Recognition of YedF by a Helical Minibinder

The starting design is a 76-residue minibinder that lays its third and fourth helices against the sulfurtransferase-like selenium metabolism protein YedF from Syntrophothermus.

Target sequence: MERIVDARDLSGVLTPSLSPVEQAVLLVTGRTLGRGEEDLGKKLMRSFLFNLSQREGVVKTIVLINSGVLLAIEGSDVVEYLMTLERSGVEVLSCNACLDYYRVREKLMVGTVTNMYNVIDLLANAYKVITV

Starting binder: QEYREAERAYERFKRGGPRDFREFMRALRRAFEEAEGEEGEQEVFELQRRFVRSFRKQAKSREEYERFMRELRRVQ

On the binder's third helix, Phe45 rests on target residues 113 to 115, while Arg49 and Arg53 pair with target Glu91. On the fourth, Arg73 lies along target residues 108 to 111. All structures and outcomes here are computed, with no experimental check. Each step edits the reference, the best binder so far.

Step 1. The edits are Glu39Asp, Gln48Arg, Arg49Ile and Lys57Ala. Glu39 leans on target Tyr117, Arg49 meets target Glu91 and Leu93, and the others graze the surface. The model expects greatly diminished binding. No reliable pose emerges; isoleucine's inability to form a salt bridge is one possible cause.

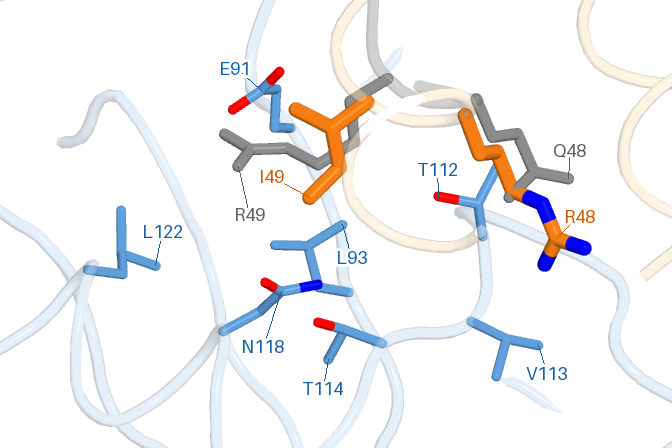
Arg49Ile and Gln48Arg near target Glu91, Leu93 and Val113, with old side chains gray, new ones orange and target residues blue. The close-ups each come from a single predicted structure, whose polar contacts are dashed; the text counts only contacts that most of the models share.

Step 2. Glu38Ile, Glu39Asp, Gln42Glu and Glu66Leu alter residues touching, respectively, target Asn115, Tyr117, Tyr117 with Asn118, and Arg87. Against the reference, the set likely loses heavily on binding. Its placement is uncertain, and no single edit can be blamed.

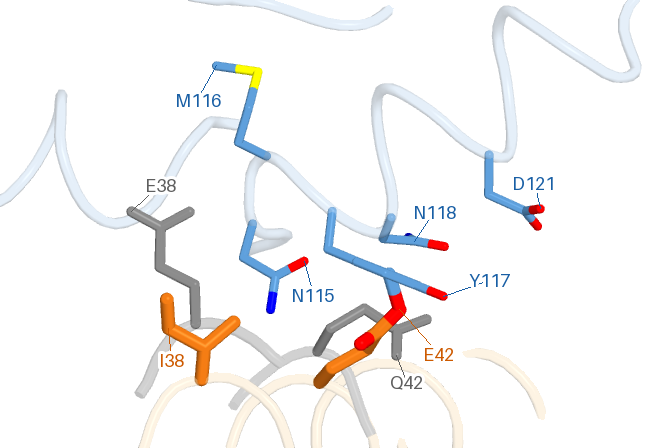
Gln42Glu and Glu38Ile near target Asn115, Tyr117 and Asn118.

Step 3. Phe45Tyr adds a hydroxyl to the ring covering target Val113, Thr114 and Asn115. This leaves the binder about equally sticky in the prediction. Tyrosine covers the same residues, suggesting that either ring serves. The reference stays.

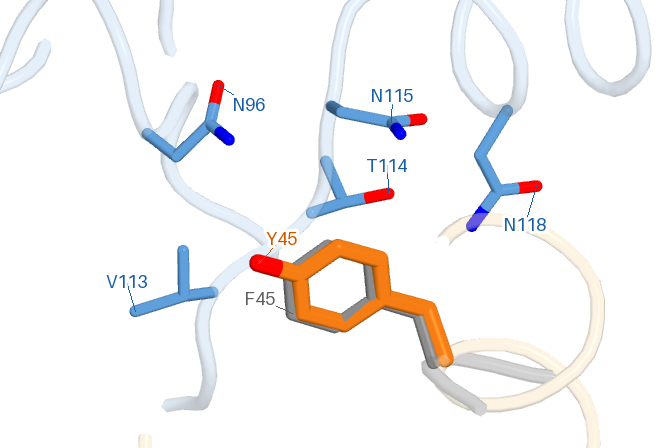
Phe45Tyr beside target Val113, Thr114 and Asn115.

Step 4. Arg56Phe replaces a side chain that touches target Gly89 and hydrogen-bonds to the backbone of target Glu86 and Arg87. The model expects much weaker binding and finds no convincing pose. Backbone carbonyls at a helix end favor positively charged donors, which probably explains why phenylalanine cannot substitute.

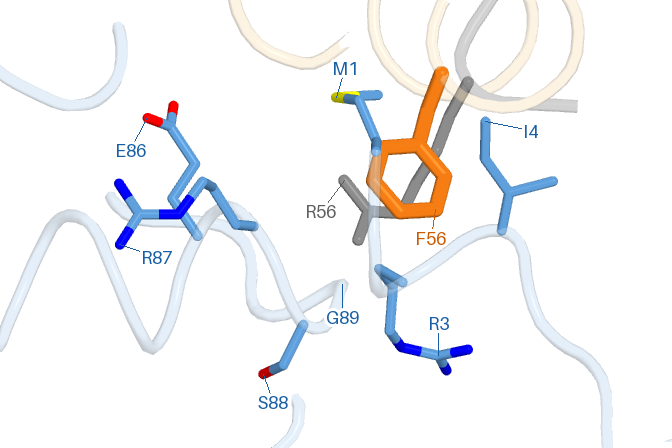
Arg56Phe near target Glu86, Arg87 and Gly89.

Step 5. Gln42Glu charges a residue lying against target Tyr117 and Asn118. It likely ties with the reference on binding and is not kept. The similarly sized glutamate preserves the packing, and its proximity to negatively charged target Asp121 apparently costs little.

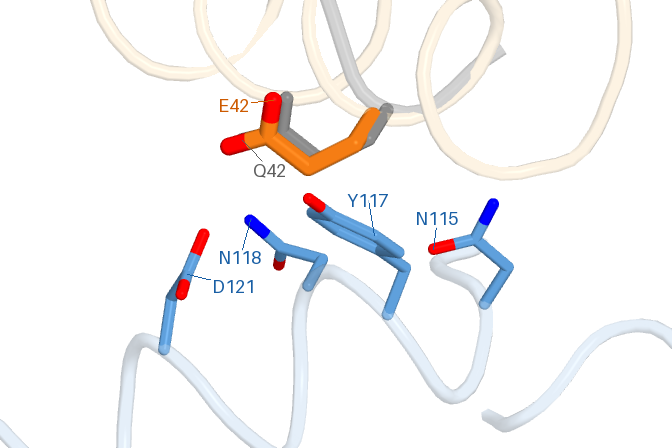
Gln42Glu beside target Tyr117, Asn118 and Asp121.

Step 6. Glu41Gln, Gln48Arg and Met69Ile change lightly touching residues, while Arg73His changes one that hydrogen-bonds to the backbone of target Met109 and Gly111. Together they render the binder far less sticky in the prediction, with no dependable pose. Histidine may be too short to reach that backbone, although its effect is not isolated.

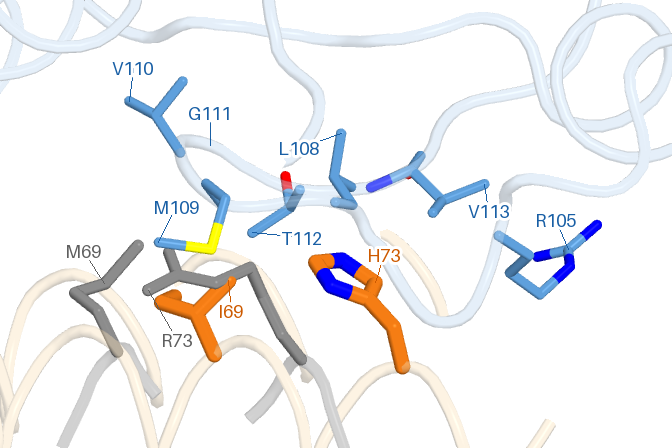
Arg73His and Met69Ile near target Met109, Val110 and Gly111.

Step 7. Asp20Asn, Arg22Glu, Glu34Arg and Val44Ile affect residues without lasting target contact. The model expects essentially unaltered binding, and the reference stands. The replacements also stay clear of the target, which probably explains why even charge reversals are tolerated.

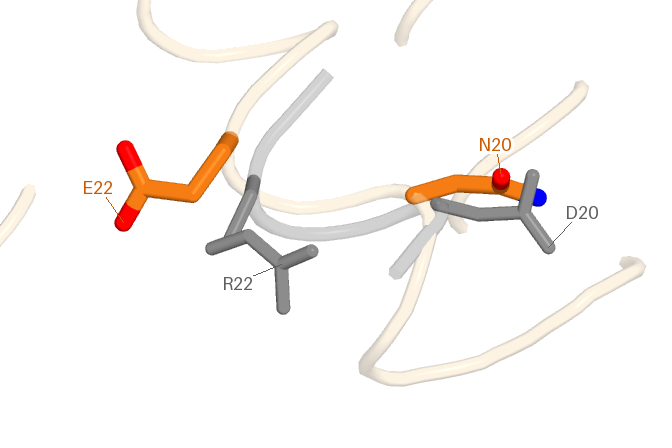
Asp20Asn and Arg22Glu, with no target residue near enough to draw.

Step 8. Arg49Lys and Arg53Lys change the partners of target Glu91, and Tyr65Ile replaces a ring brushing target Glu86. The set likely loses on binding. Lys49 only skims the target, while Lys53 and Ile65 lose steady contact. Charge alone seems insufficient: arginine's longer reach and forked tip may suit this carboxylate better.

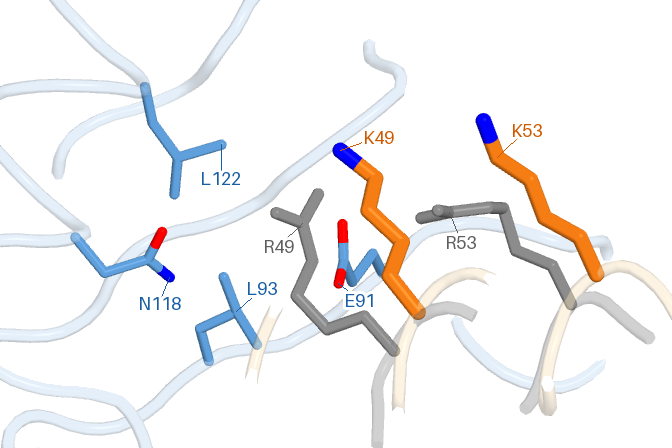
Arg49Lys and Arg53Lys near target Glu91 and Leu93.

Step 9. Gln42Ala trims the side chain facing target Tyr117 and Asn118. This renders the binder far stickier in the prediction, and it becomes the reference. Alanine retains the packing and adds a backbone hydrogen bond to target Asn118. Binder Glu39 now hydrogen-bonds to target Tyr117, and binder Met69 settles on target Gly111. A small, helix-favoring residue plausibly allows a closer fit.

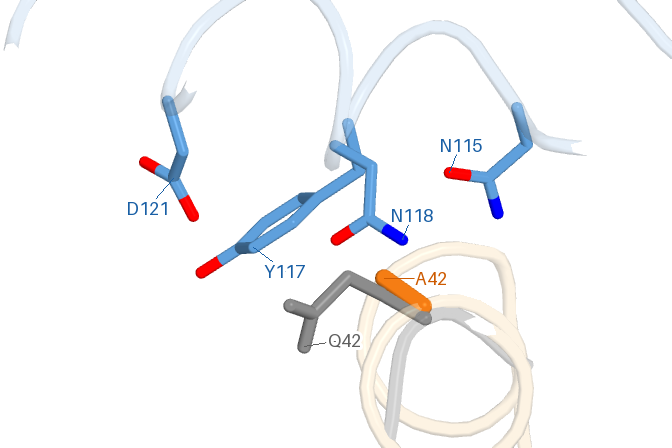
Gln42Ala beside target Tyr117 and Asn118.

Step 10. Glu38Ile changes a residue whose backbone bonds to target Asn115, and Arg53Lys a partner of target Glu91; Lys60Phe and Tyr65Phe alter marginal contacts. The model expects sharply diminished binding and cannot place the binder reliably. Glu38Ile and Arg53Lys each appeared in an earlier losing set, making both suspect.

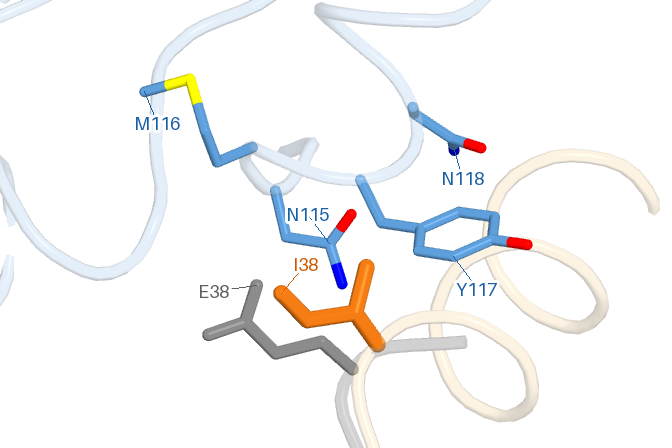
Glu38Ile near target Asn115 and Tyr117, with the variant laid onto the reference pose.

Step 11. Phe32Leu, Glu39Arg, Ala42Arg and Glu46Asn come together. Phe32 lies off the interface, Glu39 and Ala42 meet target Tyr117, and Ala42 and Glu46 adjoin target Asn118. The set likely loses on binding. Arg39 keeps the old contacts, Asn46 hydrogen-bonds to target Asn118, and Arg42 pairs with target Asp121. However, the backbone bond at binder position 42 disappears, as does Met69's packing, so bulk may be spoiling the fit.

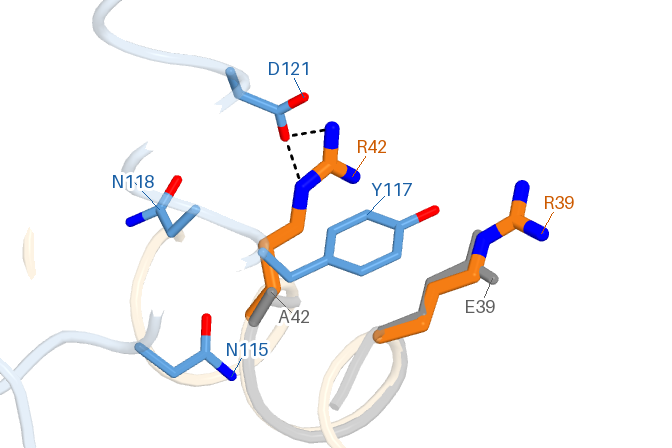
Ala42Arg and Glu39Arg near target Tyr117, Asn118 and Asp121.

Step 12. Glu41Ser, Phe45Tyr and Arg56Ala alter residues that, respectively, graze target Asn96 and Asn115, cover target residues 113 to 115, and touch target Gly89. They leave the binder less sticky in the prediction. Ser41 still brushes the target and Tyr45 packs as before, but Ala56 loses contact. Since Phe45Tyr alone was neutral, losing the arginine is a plausible cause.

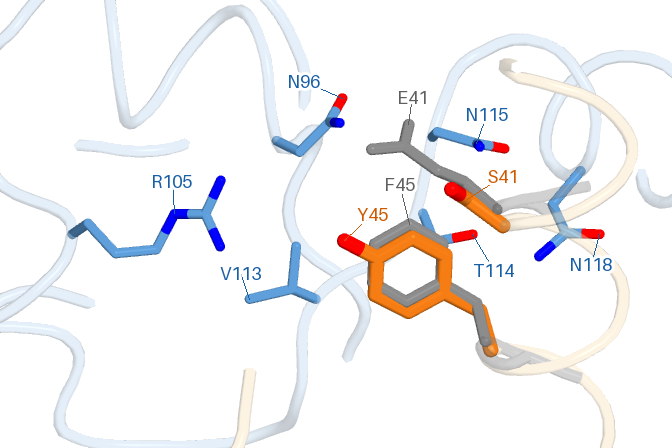
Phe45Tyr and Glu41Ser near target Asn96, Val113 and Asn115.

Step 13. Pro18Ile lies away from the target, Ala42Arg and Glu46Asn adjoin target Asn118, and Arg62Pro removes a positive charge near target Arg87. The model expects diminished binding. Yet Arg42 pairs with target Asp121 and keeps its backbone bond, and Asn46 bonds to target Asn118. The contacts do not explain the loss; bulk at 42 or a proline in the fourth helix might.

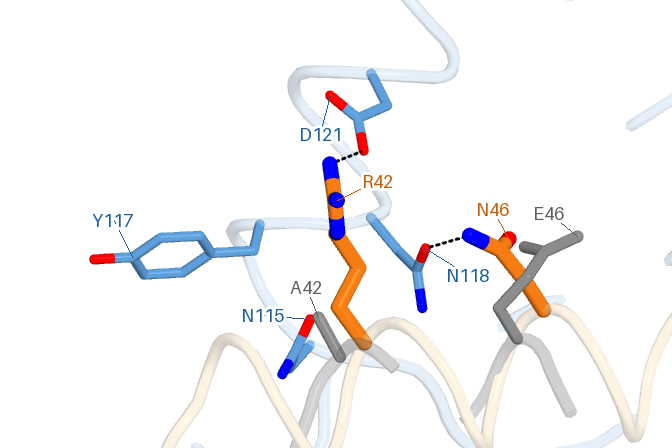
Ala42Arg and Glu46Asn near target Asn118 and Asp121.

Step 14. Met69His replaces a flexible side chain resting on target Gly111. It likely loses by a wide margin on binding. Histidine nevertheless hydrogen-bonds to target Glu86 and the Gly111 backbone, and packs against target Thr112. These bonds may not repay the cost of burying a rigid, polar ring.

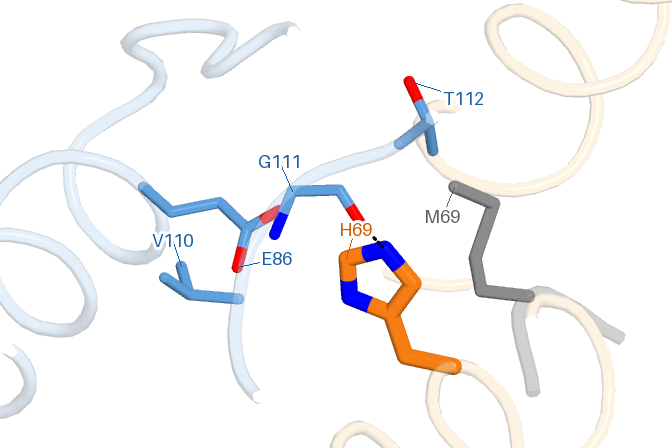
Met69His beside target Glu86, Gly111 and Thr112.

Step 15. Glu39Arg, Glu46Asn and Arg62Glu change residues that, respectively, bond to target Tyr117, graze target Asn118 and sit near target Arg87. They render the binder stickier in the prediction, and all are carried forward. Arg39 packs on target Tyr117, Asn46 hydrogen-bonds to target Asn118, and binder Glu41 gains bonds to target Asn96 and Asn115. Glu62 only brushes target Arg87 but presumably relieves repulsion. The individual contributions are unresolved.

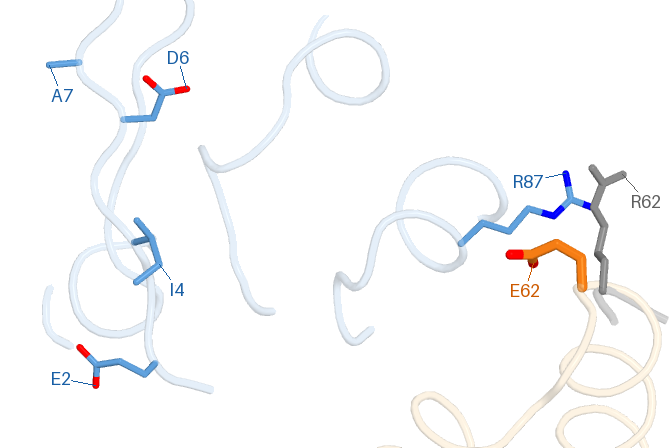
Arg62Glu near target Arg87.

Step 16. The edits are Gln1Gly, Gln48Ala, Tyr65Arg and Glu66Asp. Gln1 is free, Gln48 and Tyr65 skim the target, and Glu66 pairs with target Arg87 while lying near target Glu86. The model expects improved binding, and this becomes the reference. Asp66 only grazes target Arg87, and the other replacements make no steady contact. Withdrawing from the like charge of target Glu86 may help, as may the salt bridge binder Glu62 now forms with target Arg87.

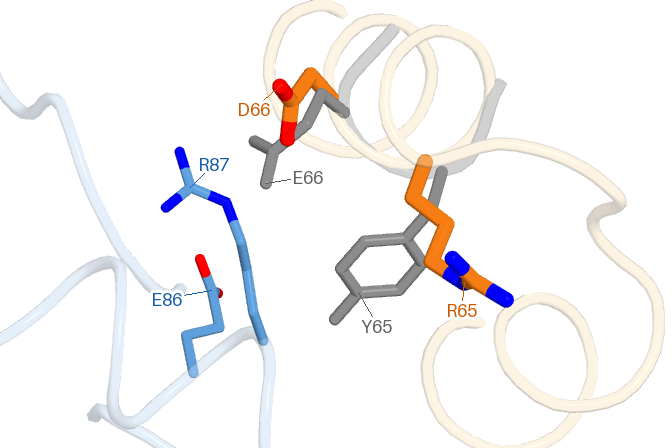
Glu66Asp and Tyr65Arg near target Glu86 and Arg87.

Step 17. Arg39Ala and Ala42Arg change residues against target Tyr117, and Glu62Pro replaces the partner of target Arg87. The set likely loses badly on binding, and no trustworthy pose remains. Lost contacts and renewed bulk at position 42 could both contribute.

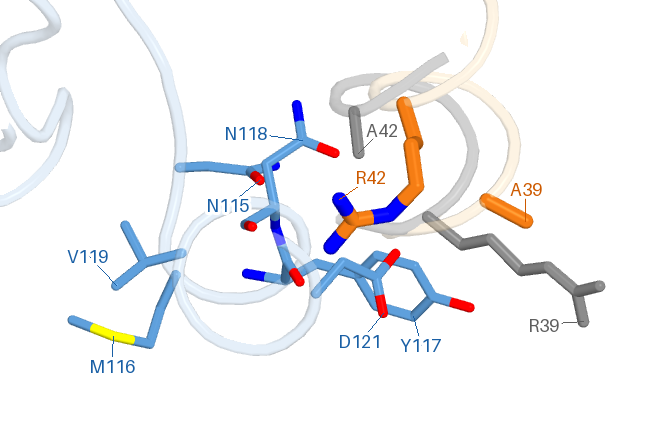
Ala42Arg and Arg39Ala near target Tyr117 and Asn118, with the variant laid onto the reference pose.

The best design is that of step 16, predicted to bind far better than the start through a confidently modelled interface. It carries Gln1Gly, Glu39Arg, Gln42Ala, Glu46Asn, Gln48Ala, Arg62Glu, Tyr65Arg and Glu66Asp.

Final binder: GEYREAERAYERFKRGGPRDFREFMRALRRAFEEAEGERGEAEVFNLARRFVRSFRKQAKSEEERDRFMRELRRVQ

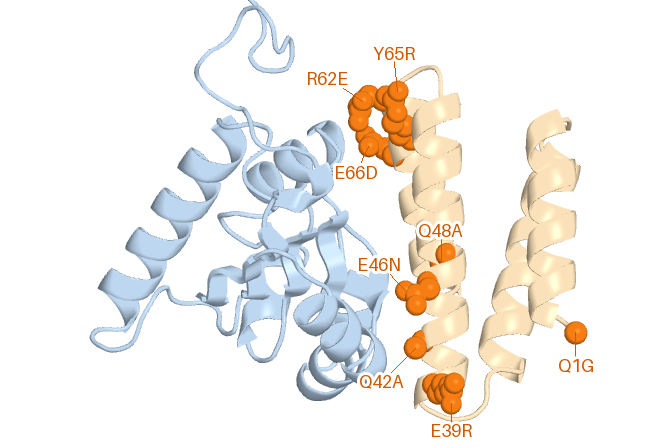
The final complex, with the target pale blue, the binder pale orange and side chains that differ from the start as orange spheres.

The predictions favor alanine at binder position 42, against target Tyr117 and Asn118, an aromatic ring at 45 and methionine at 69. They favor arginines at 49 and 53 for target Glu91, and at 56 and 73 for exposed target backbone, though only 56 was tested alone. On evidence from combined edits, they also favor keeping Glu38, with arginine at 39 against target Tyr117, asparagine at 46 for target Asn118, glutamate at 62 for target Arg87, and the shorter aspartate at 66.

The clearest choices to avoid are phenylalanine at 56 and histidine at 69. Arginine at 42, proline at 62 and lysine opposite target Glu91 appear only in losing sets. In these predictions, an added hydrogen bond or salt bridge does not guarantee stronger binding, and the one large gain from a single edit comes from a smaller side chain.